# Mutating a nanobody against a Roadblock/LAMTOR2 domain-containing protein

Target, a Roadblock/LAMTOR2 domain-containing protein: MADLNSSCAELVGNVNDALGAAVVDLSSGLLLAAHHTVPYFTQSYLDAVAAAAVDMFRGKTITTVEQLLANQRGTAVQNSIKEVQMSTEHTYHFMSVIPGKENCLLVLITGRKANLGMGWSSLRTALPNVASMCP

Starting nanobody, numbered sequentially rather than by an antibody scheme: QVQLQESGGGLVEAGGSLRLSCLGSGLDFPNSRMGWFRQAPGKEREFVASISSILGRPNYADSVKGRFTISRDNAKNTVYLQMSSLKPEDTAVYYCAGQDYQGSVVWGQGTQVTVSS

Structure prediction before any mutation:
Amino acid sequence: MADLNSSCAELVGNVNDALGAAVVDLSSGLLLAAHHTVPYFTQSYLDAVAAAAVDMFRGKTITTVEQLLANQRGTAVQNSIKEVQMSTEHTYHFMSVIPGKENCLLVLITGRKANLGMGWSSLRTALPNVASMCP
Amino acid sequence: QVQLQESGGGLVEAGGSLRLSCLGSGLDFPNSRMGWFRQAPGKEREFVASISSILGRPNYADSVKGRFTISRDNAKNTVYLQMSSLKPEDTAVYYCAGQDYQGSVVWGQGTQVTVSS
């Protein structure tokens, strides 16, 4: 039986220079699943990274912009951030809200030797299976 | 391995208060995010509150803001949910959630809260 943890492991195995993958519950900040291969991905580090992701997708800064856009356009704007690509000095971060599961986020973290196009292609290929296992 | 044991549930009148506790074992509790979820009959499990590992920063579902308070005591490996101004719609099984050493969520067995009108 496939599960979210094995899906994260498969994604890590499919991407050159991958360090880890996780499914984040954007409502609670908990990781519904995680797989990683590096010693410094401690529980407190993963909690901090998950909190940062929640802030990017659902935090006050983005919800303020969304509210201003809604007022200007006369239509609701909520949960508008769907994907984030972040590059740090040593890592790439690929983050996508899971289609049909607005509070679930799939995250892939790689070193800088990873190909950005292949990282996104692999993450997006994983989305249908991951979506079927999210609440 | 990781075990979460909820306690403190019971029958309470609307407008009343109840304090839930969750004792964790087999986890690195001070470094684990902790949370509470609930499931009413015929409904899906829903988020209630969480508290971060390092800063102890709480977060709440809109339906409970101002009425419920989450807190943690790392010396006792325990997370609490103080529930006030209880309503019949708060009736549910309440589940503690924690974080294993790999970062993934672990669930408790649940404790029943019943709010009579």

The target site comprises loop residues S27 to L31, strand residues D25 and L32 to A34, and helix residues N5, Q43, S44, L46, D47 and A51. All structures and outcomes here are model predictions, untested by experiment.

Every mutation is in the nanobody. Each variant is compared with the reference, the best design so far, initially the starting sequence.

## 1. S52→T, R57→S, G103→D

Problem: In CDR2, S52 grazes target D47 and R57 has no lasting contact; CDR3's G103 skims target L31, A34 and L46. What do these mutations do?

Solution: They are predicted to weaken binding sharply, leaving no reliable pose. Aspartate may be costly beside nonpolar side chains, though its effect is not isolated.

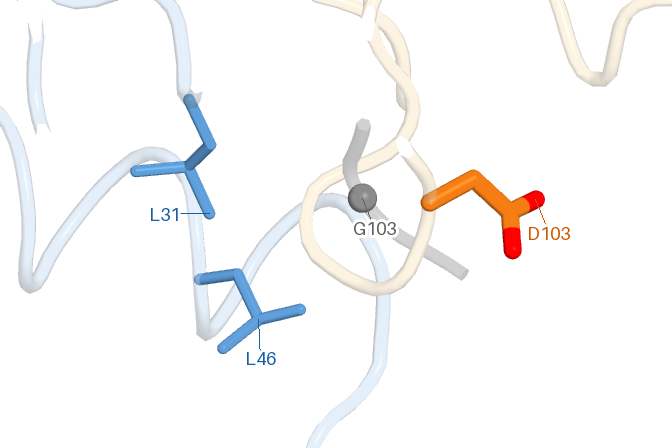
G103→D overlaid on the earlier pose near target L31 and L46, with the old side chain gray, the new orange and target residues blue. Here and below, any dashes link polar atoms that lie close in one sampled model; the description keeps to bonds found in a majority of the models.

## 2. S32→E

Problem: CDR1's S32 lightly touches target Q43. How does glutamate compare?

Solution: It greatly underperforms in silico, and the model cannot confidently place the nanobody. This single mutation suggests that the position tolerates extra length or negative charge poorly.

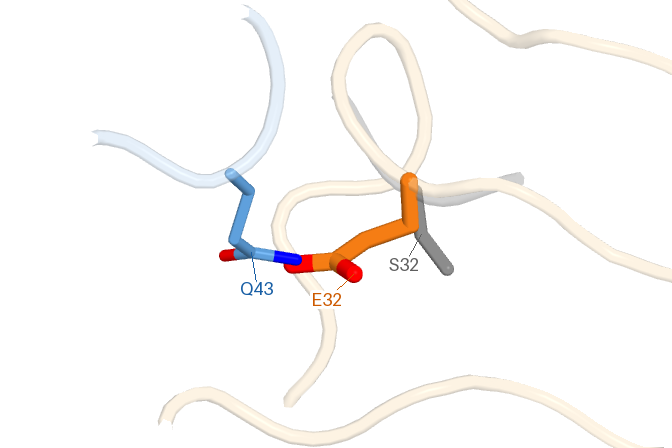
S32→E overlaid on the earlier pose, with target Q43.

## 3. N31→Q, Q99→N, G103→S

Problem: CDR1's N31 rests against target S44, CDR3's Q99 hydrogen-bonds through its backbone to target Q43, and G103 makes only glancing contacts. What follows from resizing them?

Solution: The variant is predicted to strengthen binding and becomes the reference. Q31 lies against target Q43 and hydrogen-bonds to S44, while S103 brushes the site. N99 meets target L31 and hydrogen-bonds to its backbone. The shorter amide may suit that backbone, although the credit is shared.

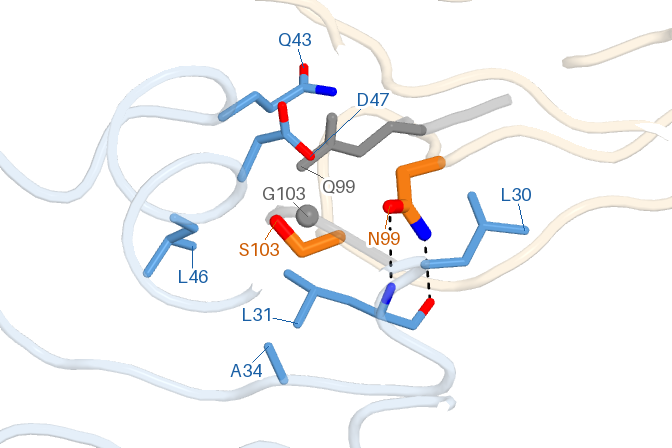
Q99→N and G103→S, with target L30, L31, A34, Q43, L46 and D47.

## 4. D28→L, S53→I, A97→V

Problem: CDR1's D28 grazes target Q43 and CDR3's A97 grazes target L30, while CDR2's S53 hydrogen-bonds to target D47. How do greasier residues fare?

Solution: The calculation strongly disfavors them and finds no dependable complex. Branched side chains may crowd the interface, particularly isoleucine beside the charged D47.

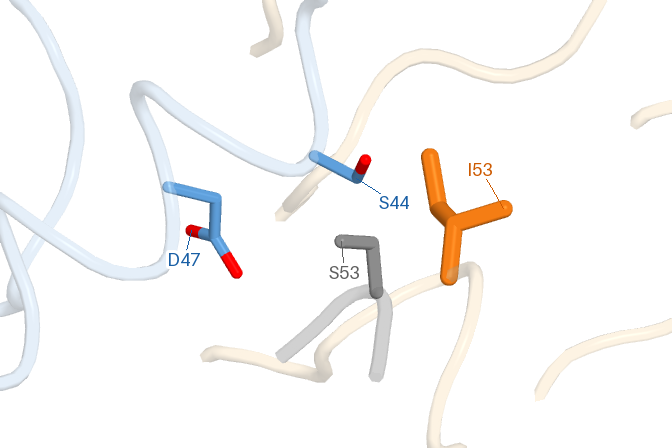
S53→I, with target S44 and D47.

## 5. Y101→R

Problem: CDR3's Y101 only skims target Q43. What does arginine change?

Solution: It is predicted to boost binding and joins the reference. R101 also just skims Q43. Nanobody Q31 trades its hydrogen bond to target S44 for one from its backbone to Q43; nanobody S53 loses its backbone bond to target D47, and nanobody I54 leaves S44. These contacts do not clearly explain the gain.

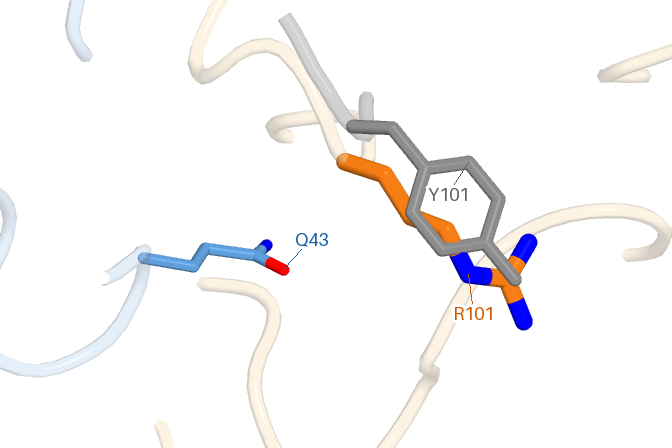
Y101→R, with target Q43.

## 6. R33→K, D100→T, S103→A

Problem: CDR1's R33 forms a salt bridge with target D47, lies against G29 and L30, and hydrogen-bonds to the S28 backbone. In CDR3, D100's backbone bonds to target Q43, and S103 brushes the site. What is the effect of these swaps?

Solution: Predicted binding is greatly diminished, with no trustworthy pose. Lysine keeps the charge but may not bridge loop and helix as arginine's broad guanidinium group does. The other mutations could also contribute.

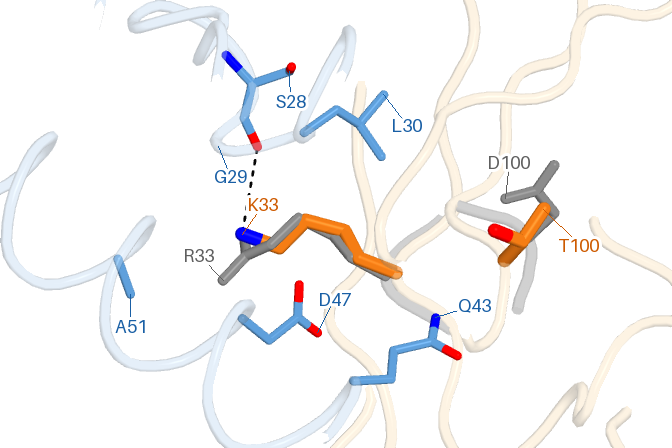
R33→K and D100→T, with target S28, G29, L30, Q43, D47 and A51.

## 7. Q31→Y, R33→L, D100→T

Problem: Q31 and D100 both bond to target Q43 through their backbones, and R33 pairs with target D47. How does this combination fare?

Solution: It underperforms badly in silico, yielding no convincing complex. Leucine cannot form a salt bridge, a plausible cause among several.

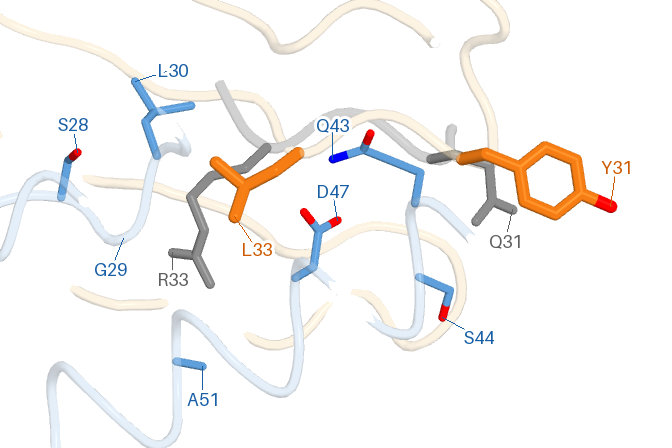
R33→L and Q31→Y, with target S28, G29, L30, Q43, S44, D47 and A51.

## 8. R33→K, S50→Y, N99→M

Problem: R33 and CDR2's S50 hydrogen-bond to the target's S28 backbone, and N99 to its L31 backbone. What happens when all are replaced?

Solution: The variant is heavily disfavored by the calculation, and its placement is uncertain. Methionine lacks the hydrogen-bonding amide, and tyrosine may not fit where serine sits against the loop.

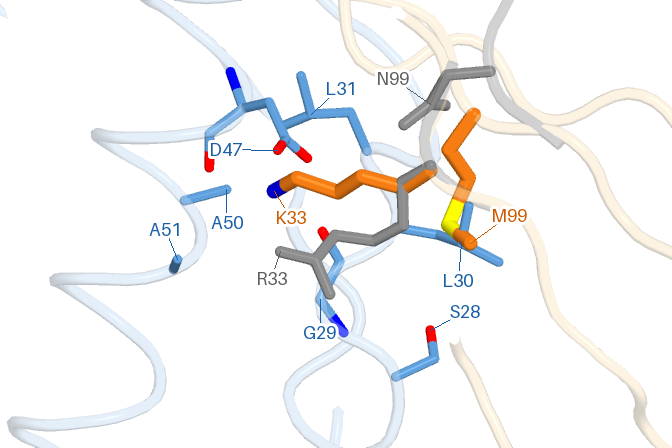
R33→K and N99→M overlaid on the earlier pose, with target S28, G29, L30, L31, D47, A50 and A51.

## 9. S53→N, A97→V, D100→L

Problem: S53 now only grazes target D47, A97 skims target L30, and D100's backbone bonds to target Q43. What do these replacements bring?

Solution: They are predicted to weaken binding severely, and no credible pose emerges. As in variant 4, positions 53 and 97 both grow, so crowding is possible, though losing D100 may matter too.

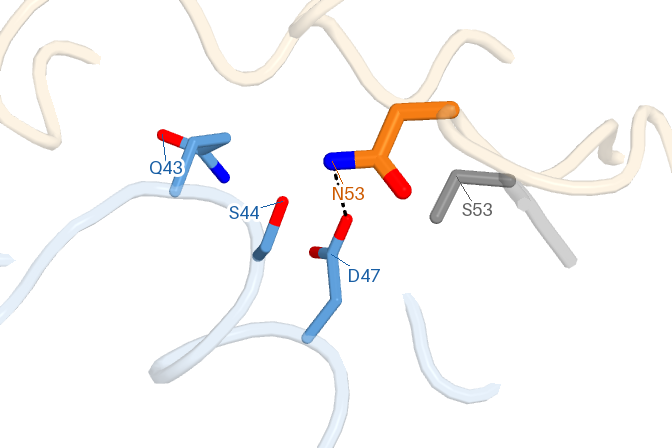
S53→N, with target Q43, S44 and D47.

## 10. S53→A, L55→G, N59→P

Problem: In CDR2, S53 grazes target D47, L55 makes no persistent contact, and N59 hydrogen-bonds to the target's S27 backbone. How does this remodelled loop compare?

Solution: It outperforms the reference in silico and replaces it. A53 and G55 make no lasting contact, and P59 merely brushes S27. Nanobody Q31 stops resting against target Q43, and R33 loses its bond to the S28 backbone. Lost contacts do not explain the gain; glycine and proline may favor a more suitable loop shape.

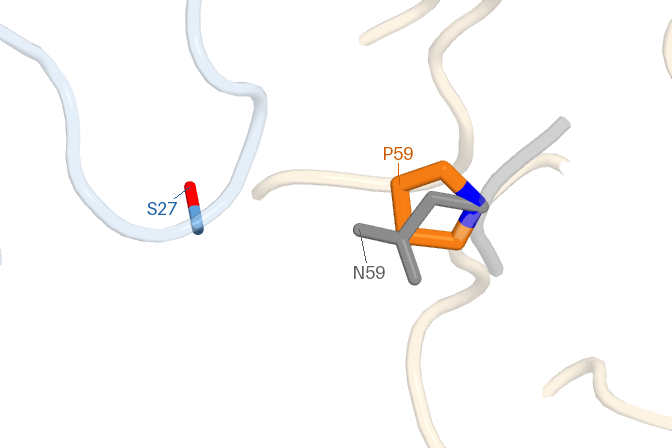
N59→P, with target S27.

## 11. R33→Y, S50→Y, D100→Y

Problem: R33 now bonds to the target's G29 backbone while pairing with D47. S50 bonds to target S28, and D100 to target Q43. What do tyrosines do here?

Solution: They are predicted to diminish binding steeply, leaving the pose unresolved. The salt bridge becomes impossible, and the rings may be too bulky.

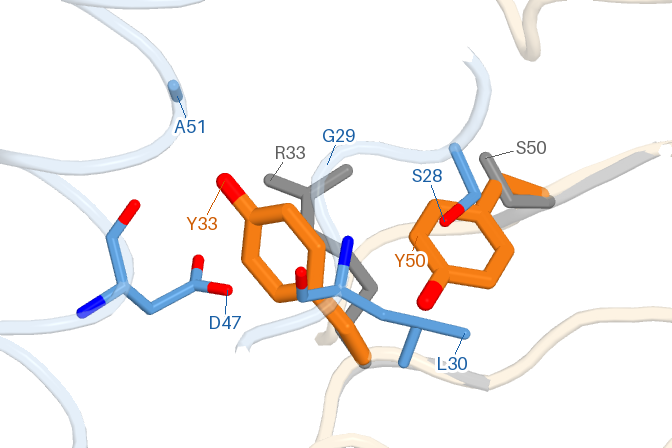
R33→Y and S50→Y overlaid on the earlier pose, with target S28, G29, L30, D47 and A51.

## 12. Q31→Y, R33→S, V105→Y

Problem: Q31 bonds to target Q43 and R33 to target D47. CDR3's V105 pairs backbone to backbone with target L31 and nestles against L32. How is this set received?

Solution: The calculation strongly disfavors it and settles on no reliable arrangement. Serine lacks arginine's reach and charge, and tyrosine at 105 might disturb the backbone pairing.

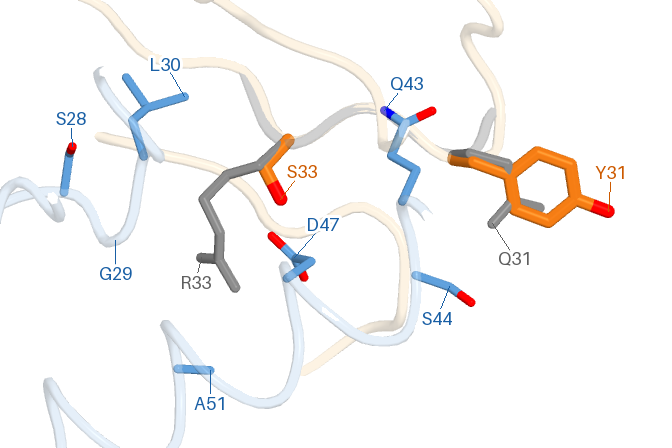
R33→S and Q31→Y, with target S28, G29, L30, Q43, S44, D47 and A51.

## 13. D28→E, S32→D, S103→T

Problem: D28 grazes target Q43, S32 now hydrogen-bonds to it, and S103 skims target L31, A33, A34, Q43 and L46. What comes of these modest changes?

Solution: The variant falls far behind in silico, without a dependable pose. As in variant 2, position 32 turns acidic, which may be unwelcome near the target's D47-bearing helix. The other mutations remain possible causes.

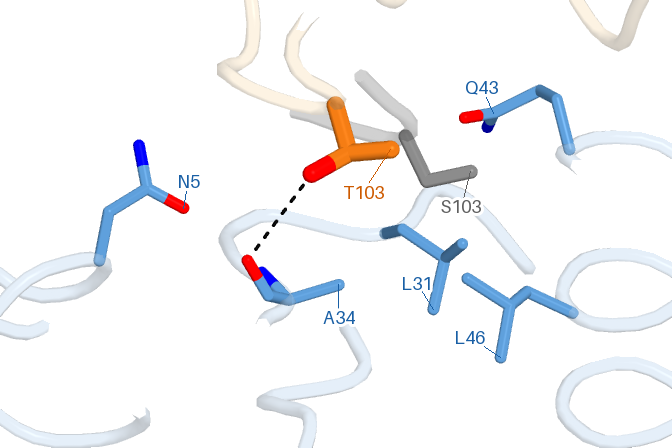
S103→T, with target N5, L31, A34, Q43 and L46.

## 14. R33→K, G98→Q, S103→Y

Problem: R33 pairs with target D47, CDR3's G98 grazes target L30, and S103 lightly touches the target's strand and helix. How do these mutations fare?

Solution: They are predicted to weaken binding drastically, and the complex is poorly defined. Lysine again accompanies a large drop, but added bulk at 98 and 103 could also be responsible.

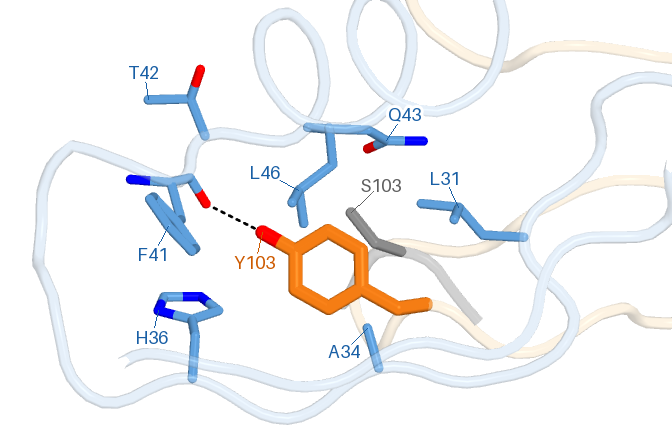
S103→Y, with target L31, A34, H36, F41, T42, Q43 and L46.

## 15. Q31→N, N99→Q, S103→G

Problem: Q31 and N99 bond through their backbones to target Q43, N99 also engages target L31, and S103 brushes the site. What does restoring the starting residues do?

Solution: The reversal is disfavored by the calculation. N31 bonds to target S44, G103 touches lightly, and Q99 keeps Q43 but loses L31. Nanobody R33 shifts its bond from target G29 to S28, nanobody S52 bonds to target D47, and nanobody I54 meets target A48. These gains apparently do not compensate, supporting variant 3's mutations as a group.

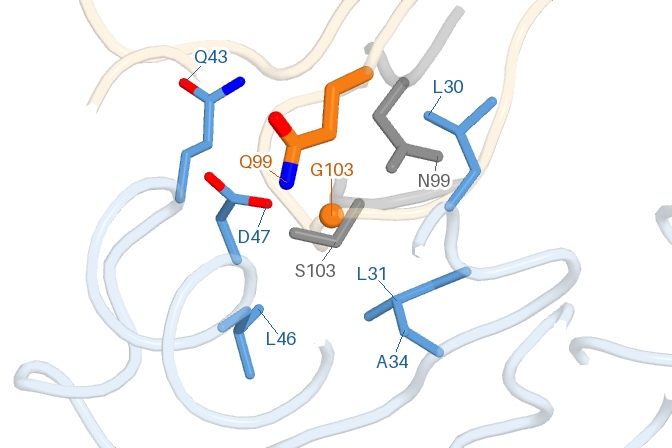
N99→Q and S103→G, with target L30, L31, A34, Q43, L46 and D47.

## What the target wants

The best design is variant 10, which carries N31→Q, S53→A, L55→G, N59→P, Q99→N, Y101→R and G103→S. It far outperforms the start in silico, with a confidently modelled interface.

Final nanobody: QVQLQESGGGLVEAGGSLRLSCLGSGLDFPQSRMGWFRQAPGKEREFVASISAIGGRPPYADSVKGRFTISRDNAKNTVYLQMSSLKPEDTAVYYCAGNDRQSSVVWGQGTQVTVSS

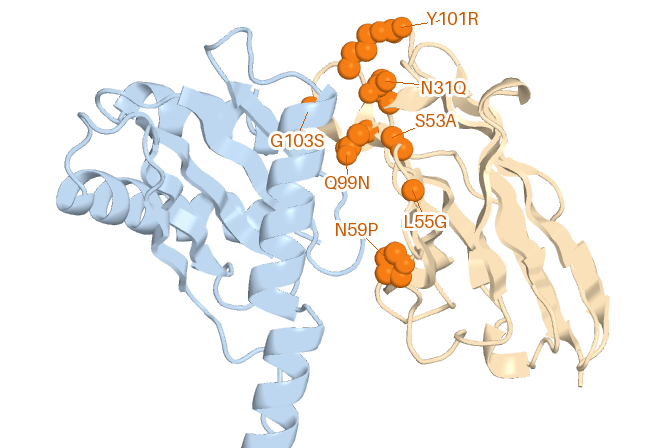
The final complex, with the target pale blue, the nanobody pale orange and side chains that differ from the start as orange spheres.

The predictions favor arginine at nanobody position 33, pairing with target D47 and lying along G29 and L30, although it is never mutated alone. Framework aromatics F37 and F47 and the small, polar S50 cover the target loop around S28. The short amide N99 and nonpolar V105 engage the target's L31 backbone. Nanobody Q31, S32, N99 and D100 hydrogen-bond to target Q43, and nanobody S104 to target N5.

Away from these main contacts, the calculation favors R101 and, as a set, A53, G55 and P59. It argues against acidic residues at nanobody position 32 and, on evidence from combined mutations only, against replacing R33 or D100 or adding bulk at 50, 53, 97, 98, 103 and 105.